The target here is a DUF1566 domain-containing protein from Polaromonas sp. CF318, and the sequence shown may be a single domain of it. The binder is a nanobody. The structures and binding effects described here are computed predictions, not measurements, and whether any design really binds is unknown. Residue numbers simply count along each chain as shown, not by an antibody scheme.

Target sequence: MTAPAYNFNGRWGEYDQNVIGAQSRTDGVANTIAMAEAGSEIALKVLHLDFDGLKDLFIPSQTQLQHAYAVAPECFEKTGWYWSSTQGSRYNAFVQHFEYGCSDWLLKASEFRVRAFRAIPL

Starting design: EVQLVESGGGLVQPGGSLRLSCAASGGLISNYIMGWFRQAPGKEREFVAAIKPSVGNIAYADSVKGRFTISADNSKNTAYLQMNSLKPEDTAVYYCAKMNDDNSADWGQGTLVTVSS

Backbone model:
Amino acid sequence: MTAPAYNFNGRWGEYDQNVIGAQSRTDGVANTIAMAEAGSEIALKVLHLDFDGLKDLFIPSQTQLQHAYAVAPECFEKTGWYWSSTQGSRYNAFVQHFEYGCSDWLLKASEFRVRAFRAIPL
Amino acid sequence: EVQLVESGGGLVQPGGSLRLSCAASGGLISNYIMGWFRQAPGKEREFVAAIKPSVGNIAYADSVKGRFTISADNSKNTAYLQMNSLKPEDTAVYYCAKMNDDNSADWGQGTLVTVSS
Repeated sequence: MTAPAYNFNGRWGEYDQNVIGAQSRTDGVANTIAMAEAGSEIALKVLHLDFDGLKDLFIPSQTQLQHAYAVAPECFEKTGWYWSSTQGSRYNAFVQHFEYGCSDWLLKASEFRVRAFRAIPL
Repeated sequence: EVQLVESGGGLVQPGGSLRLSCAASGGLISNYIMGWFRQAPGKEREFVAAIKPSVGNIAYADSVKGRFTISADNSKNTAYLQMNSLKPEDTAVYYCAKMNDDNSADWGQGTLVTVSS
């Protein structure tokens, strides 16, 4: 479910803001839309990406990012954190590291790497 | 229950510096997200800075970035806010907070910072 190898850095969202609708551990598309509606720059950027007609991109949820680690970790940079679209609270969101598979819930105003995924039907 | 006690507030001239402390008891700050917030008279409480001490993850409000530094000393169970280049608009009661997973926070009693010429 990954888009072409394009990474950028950005903040998940604003300080101390609960983004209604970005709580799904499984639905990165819904989370990304909610983030964009709340003004998230990384979500807005991902939703406007177009890789030669490949549209419908999103920021992966917690489980989508963990699955990518399990099945294709070599497709990701080993250093640094990747943002998911899964909010933990008004303060934190889920992040994944690809060297040893560590994860955490880190402050939303941090700048971490974003890798867009594409919504592939069935 | 975690208890938080702020100290270090006072009166300072513009351009001056103060260091605030937040001593925690009843829990280890290394297990939490710790934050500083401030409230000026007649204003809403606003975010200043936060730290996750276990990994050193830090965030600042844009209005204080480059002037304020949040830190934590896990051995002293204390969070700090170093405030440099203070301006009159930084005048407020500063609160230390433990930020909880359920979107609530545990607050200290606050320490007053007054910046005036």

How does the starting design sit? In the model, its second loop, CDR2, lies along the target strand around Leu106 and Leu107. Binder Ala50, Asn57 and Ala59 all pack there, joined by Ile33 from CDR1. Asn57 also hydrogen-bonds to the backbone of Leu107 and to Ser110, while Lys52 forms a salt bridge with target Asp104. At one edge, framework Asp62 pairs with target Arg11, and Phe47 rests on Tyr15. At the other, CDR3 reaches a target loop: Met99 packs on Tyr91, and Asn103 holds Ser89 and Arg90. Each design below changes the best design so far, so try to guess each answer before reading on.

Does the Lys52Val + Asn103Trp variant lose affinity for the target? Yes, a large loss is predicted. Lys52 in CDR2 gives up its salt bridge with target Asp104, and Asn103 in CDR3 its side-chain hydrogen bond to the backbone of Arg90. The model can't place the new residues reliably. Valine carries no charge to answer Asp104, which probably hurts, but the two mutations can't be separated.

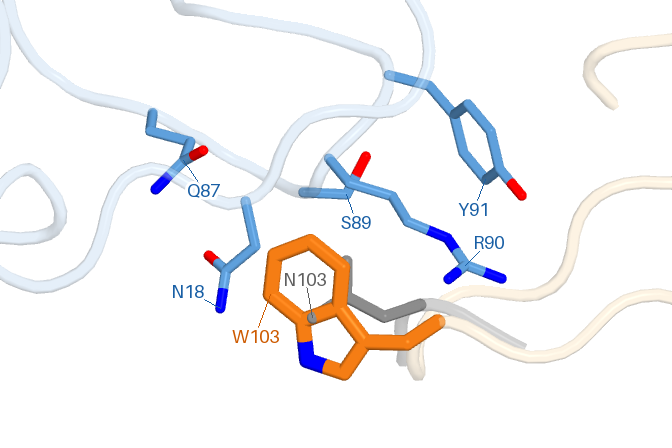
Close-up of Asn103Trp, with target residues Asn18, Gln87, Ser89, Arg90 and Tyr91; the old side chain is gray, the new one orange and the target blue. Here and below, any dashes link polar atoms that lie close in one sampled model; the text follows the consensus of the predictions, so the two can differ.

If you have time, could you check whether Asn57Ile + Asn103Leu gives the target a stronger partner than the best design so far? No, a much weaker one is predicted. Asn57, in CDR2, packs on target Leu106 and Leu107 while hydrogen-bonding to Ser110 and the backbone of Leu107. Isoleucine and leucine side chains can't form such bonds, a likely handicap at both positions, though the predicted pose is too uncertain to show new contacts.

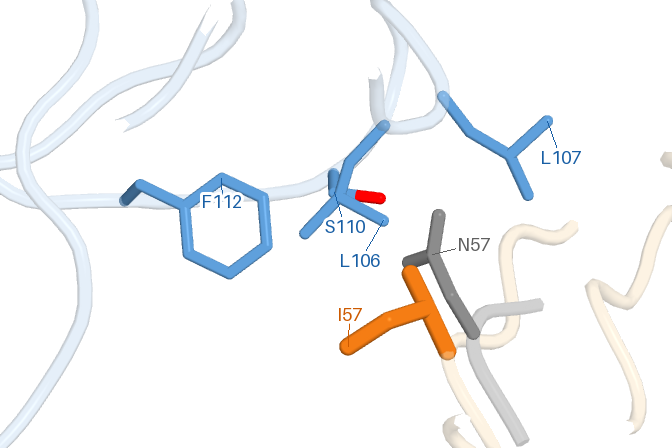
Close-up of Asn57Ile, with target residues Leu106, Leu107, Ser110 and Phe112.

Does Ala50Glu + Ala59Ser weaken or strengthen the predicted grip on the target? It weakens it greatly. Both alanines belong to CDR2 and pack on target Leu107, with Ala59 also touching Ala109. No dependable placement emerges for the variant. A plausible reason is that a charged glutamate suits a greasy leucine poorly, but serine changes at the same time.

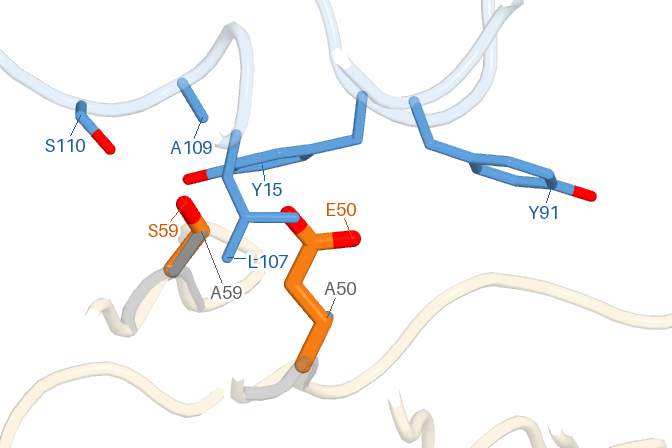
Close-up of Ala59Ser and Ala50Glu, the variant laid onto the earlier design's pose, with target residues Tyr15, Tyr91, Leu107, Ala109 and Ser110.

Does Ile33Phe + Asn103Asp cost the design affinity? Yes, the prediction is a plain loss. Phe33, in CDR1, actually touches more of the target than isoleucine did: Asn92, Trp105 and Leu106 as well as Leu107. Asp103 keeps the contacts of Asn103. The contact lists therefore don't explain the result; perhaps the larger ring is simply awkward to house.

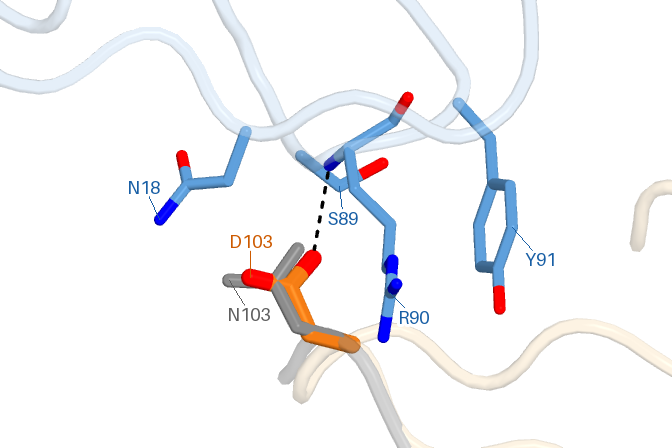
Close-up of Asn103Asp, with target residues Asn18, Ser89, Arg90 and Tyr91.

Could you check whether Asn57Thr + Ser104Asn makes a better partner for the target? It makes a weaker one, by prediction. Thr57 loses the packing on target Leu106 and Leu107 and both side-chain hydrogen bonds, touching Phe112 instead. In CDR3, residue 104 only grazes Tyr91 before and after. Threonine's shorter side chain may not reach what asparagine reaches.

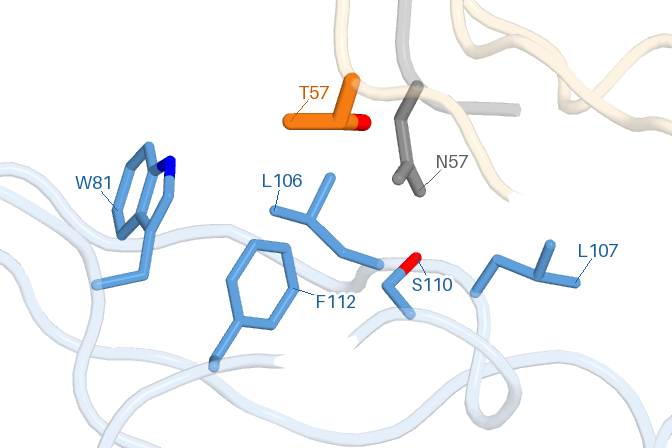
Close-up of Asn57Thr, with target residues Trp81, Leu106, Leu107, Ser110 and Phe112.

And Ile51Arg + Ile58Val, does that pair tighten or loosen the binder's hold? It loosens it, the model suggests. Both CDR2 positions make only slight contact with target Leu107, and residue 58 with Ser110 too, and this stays the same. Elsewhere, Ala50 loses its packing on Leu107 and Asn103 its side-chain bond to the Arg90 backbone. Arginine's charge near a leucine may be unwelcome, but the pair leaves that open.

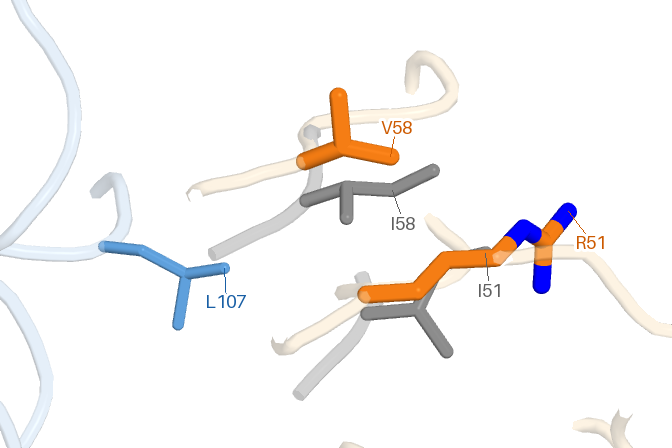
Close-up of Ile58Val and Ile51Arg, with target residue Leu107.

Does Ile33Ala, on its own, lose affinity? No, it is predicted to gain affinity. The CDR1 side chain now only brushes target Leu107, where isoleucine packed against it. Less contact with a better result looks odd; one inference is that a smaller residue relieves crowding. Ala33 is carried forward.

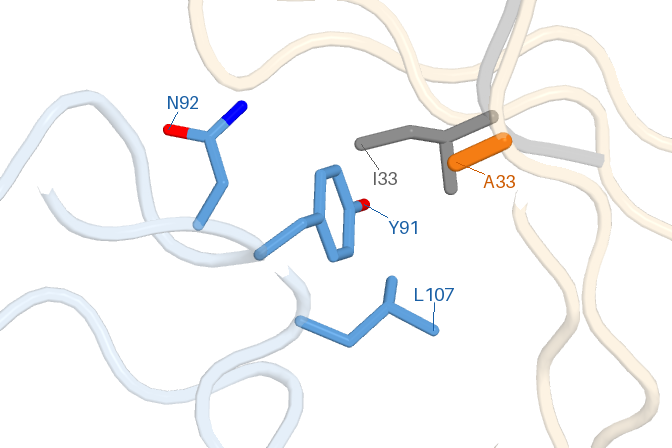
Close-up of Ile33Ala, with target residues Tyr91, Asn92 and Leu107.

Is Asn57Tyr + Ala105Tyr a stronger partner for the target than the Ala33 design? No, it is predicted to be far weaker. Asn57 again stands to lose its packing and hydrogen bonds in CDR2, while Ala105 in CDR3 starts with only a light touch on target Tyr91. The variant's pose is unreliable, so its contacts can't be read. Two bulky rings replacing small side chains may be hard to fit.

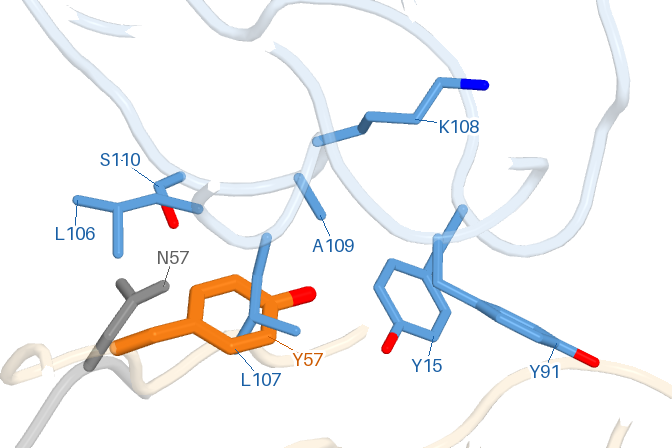
Close-up of Asn57Tyr, the variant laid onto the earlier design's pose, with target residues Tyr15, Tyr91, Leu106, Leu107, Lys108, Ala109 and Ser110.

What about Ala105Phe alone: a firmer grip or a looser one? Much looser, according to the prediction. Yet Phe105 packs on target Asp16 and Arg90, where alanine merely skimmed Tyr91. The added contacts don't account for the loss. Perhaps a large aromatic ring gains little beside these charged residues.

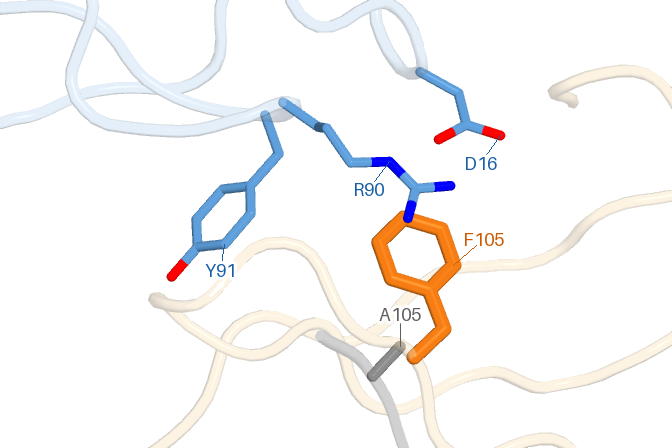
Close-up of Ala105Phe, with target residues Asp16, Arg90 and Tyr91.

Does Met99Glu + Asn103Asp reduce affinity? No, it is predicted to improve it. In CDR3, Met99 packs on target Tyr15 and Tyr91; Glu99 keeps Tyr91 and gains a hydrogen bond to Asn92. Asp103 holds Ser89 and Arg90 and adds a salt bridge with Arg90. Meanwhile Lys52 loses its bridge to Asp104. The opposite charges at Asp103 and Arg90 may help, but credit can't be divided. Both mutations are carried forward.

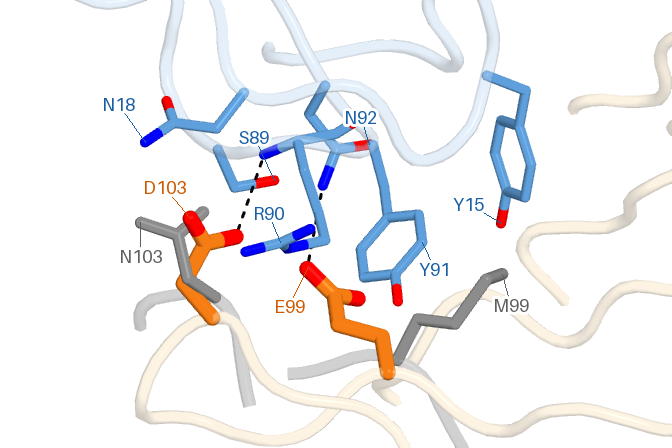
Close-up of Asn103Asp and Met99Glu, with target residues Tyr15, Asn18, Ser89, Arg90, Tyr91 and Asn92.

Would Asn57Gln give the target a stronger partner? No, a far weaker one is predicted, even though glutamine is listed with every contact asparagine had: Leu106, Leu107, the Leu107 backbone and Ser110. The contacts offer no explanation. Glutamine has the same chemical group on a longer side chain, so the extra length may be what is poorly tolerated.

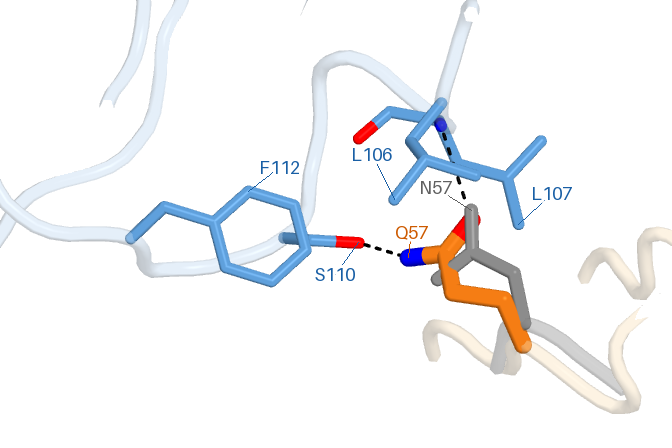
Close-up of Asn57Gln, with target residues Leu106, Leu107, Ser110 and Phe112.

Does Asp103Asn + Ser104Thr strengthen or weaken the grip? It strengthens it, by prediction. Asn103, back in CDR3, gives up the salt bridge with target Arg90 but keeps hydrogen bonds there, through both its own backbone and its side chain. Thr104 still only grazes Tyr91. Elsewhere, Lys52 regains its bridge to Asp104, and Glu99 now bonds to Tyr15 rather than Asn92. Those shifts may matter, though neither mutation can be singled out. Asn103 and Thr104 are carried forward.

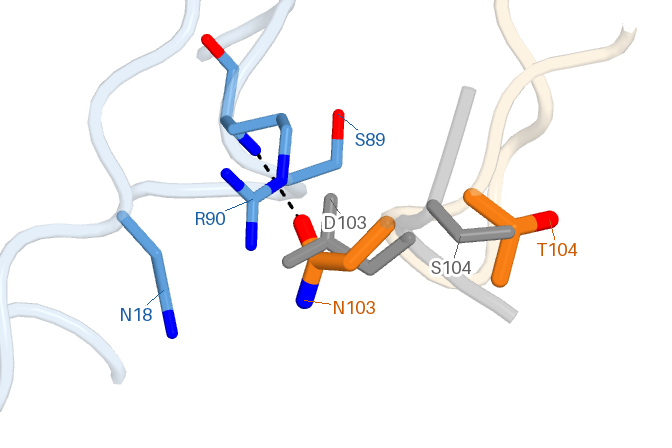
Close-up of Asp103Asn and Ser104Thr, with target residues Asn18, Ser89 and Arg90.

Is affinity lost with Asn57Ala + Asn100Glu? Yes, and the predicted loss is large. Ala57 still packs on target Leu106 and Leu107 but drops both side-chain hydrogen bonds. In CDR3, Glu100 has no steady contact, where Asn100 lightly touched Ser89 and Tyr91. Alanine has no polar group to replace asparagine's, a likely part of the loss, though Glu100 may share in it.

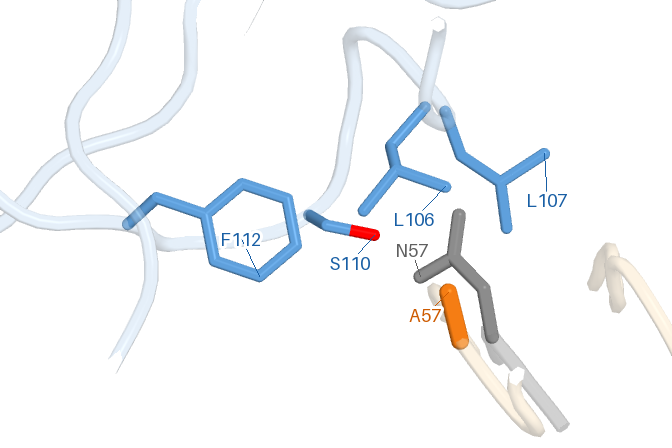
Close-up of Asn57Ala, with target residues Leu106, Leu107, Ser110 and Phe112.

Could Ile51Arg + Val55Tyr be a better partner than the best design so far? No, a weaker one is expected. In CDR2, Tyr55 packs on target Trp81 and Asp104, where valine made only faint contact, and Arg51 still just brushes Leu107. But Lys52 loses its salt bridge with Asp104. The bulky tyrosine beside that aspartate may disturb the pairing, an inference only.

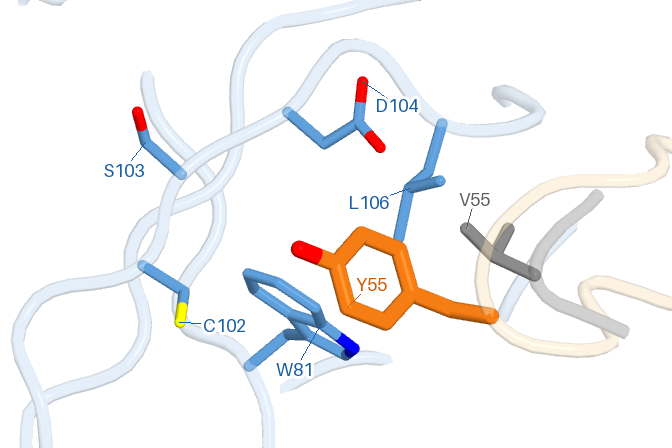
Close-up of Val55Tyr, with target residues Trp81, Cys102, Ser103, Asp104 and Leu106.

Does Ala50Met weaken or strengthen the hold on the target? It weakens it greatly in the prediction. In CDR2, Met50 keeps target Leu107 but trades Tyr15 for Tyr91. Two salt bridges vanish, Lys52 with Asp104 and framework Lys65 with Glu111. Methionine is much larger than alanine, so it may push the neighboring contacts out of place.

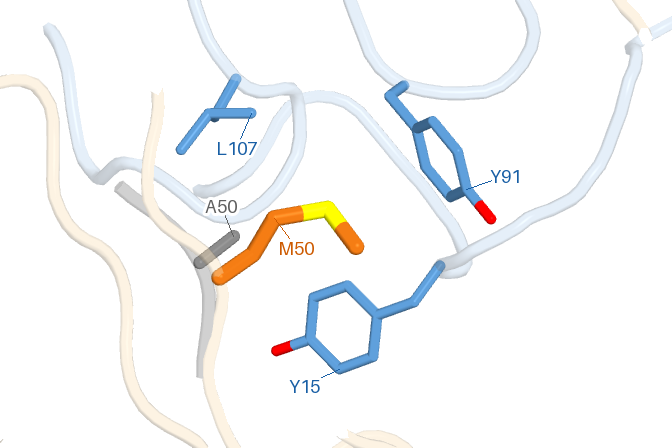
Close-up of Ala50Met, with target residues Tyr15, Tyr91 and Leu107.

Does Ala33Ile + Asn103Asp lose affinity? Yes, a large loss is predicted. Ile33 packs on target Leu107 again, while Asp103 loses the hydrogen bond its backbone made to Arg90. The Lys65 bridge to Glu111 goes too. The extra bulk at 33 may again be unhelpful, but the pair doesn't isolate it.

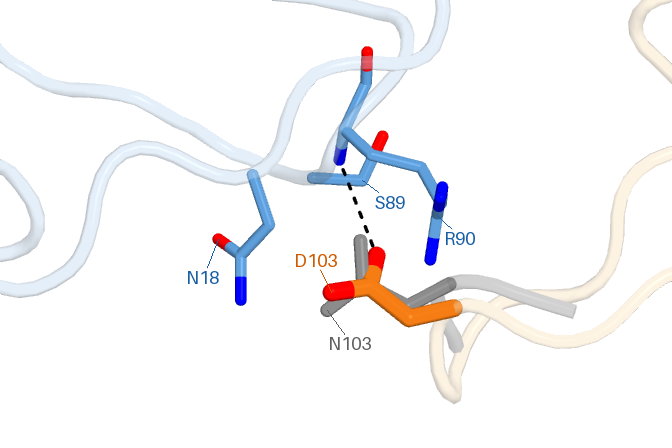
Close-up of Asn103Asp, with target residues Asn18, Ser89 and Arg90.

Lastly, is Ile58Leu an improvement as a partner for the target? No, the model ranks it weaker. Leu58, in CDR2, makes the same slight contacts with target Leu107 and Ser110 as isoleucine. Lys52 loses its bridge to Asp104, and Glu99 swaps Tyr15 for Asn92. Size and polarity barely change, so the side chain's different branching may matter, but the contacts don't settle it.

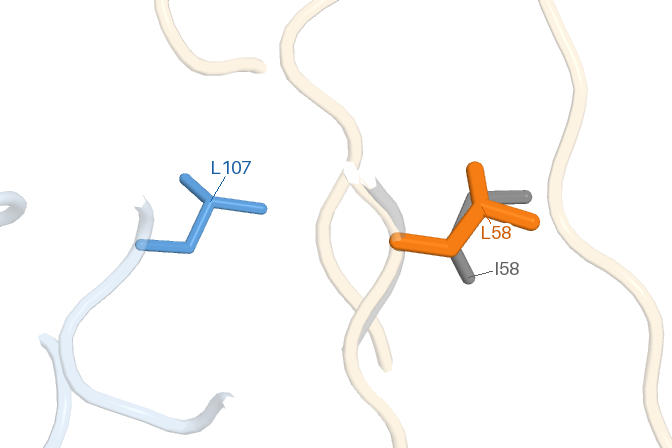
Close-up of Ile58Leu, with target residue Leu107.

The overall best is therefore the design carrying Ile33Ala, Met99Glu and Ser104Thr, with Asn103 as at the start. It is predicted to bind far better than the starting design.

Final design: EVQLVESGGGLVQPGGSLRLSCAASGGLISNYAMGWFRQAPGKEREFVAAIKPSVGNIAYADSVKGRFTISADNSKNTAYLQMNSLKPEDTAVYYCAKENDDNTADWGQGTLVTVSS

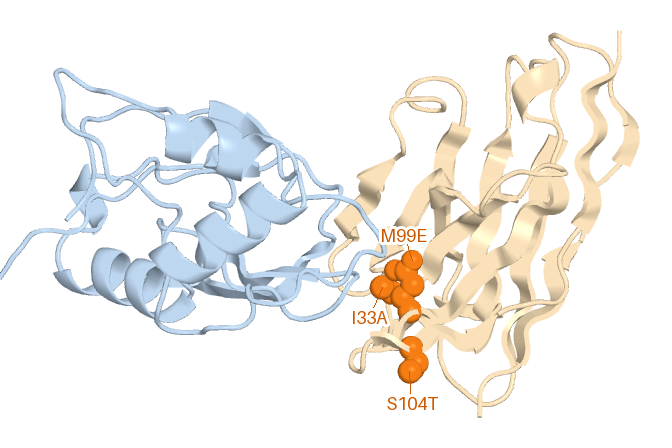
The whole final complex, with the target pale blue, the binder pale orange and the side chains that differ from the start shown as orange spheres.

So what does this target want from a binder? The predictions favor a compact CDR2 against Leu106 and Leu107. Asn57 is central: it combines packing with hydrogen bonds, and every replacement ranks worse. Only glutamine was tried there alone, so the other losses are shared with partner mutations. Position 50 favors small alanine, since methionine alone is costly. Position 33 also favors alanine over isoleucine, and position 105 favors alanine over phenylalanine. Ile58 is best kept, though its contacts don't say why.

Charge needs a partner. Lys52 faces target Asp104, Asp62 faces Arg11, and Lys65 can meet Glu111. These pairs are sensible to keep, but 62 and 65 were never changed, and one improved design lacks the Lys52 bridge. On the CDR3 side, position 103 favors a polar side chain that can hydrogen-bond at Arg90. Asparagine is in the final design, while aspartate's results vary with its companions. Glu99 suits the polar and aromatic surroundings of Tyr15, Tyr91 and Asn92, although its benefit, like that of Thr104, was never isolated.

What should be avoided? Above all, bulk at 50 and 105, and any change at 57. Be wary, too, of arginine at 51, which appears only in weaker pairs, and of judging a design by its number of contacts: several variants here gain contacts and are still predicted to bind less well.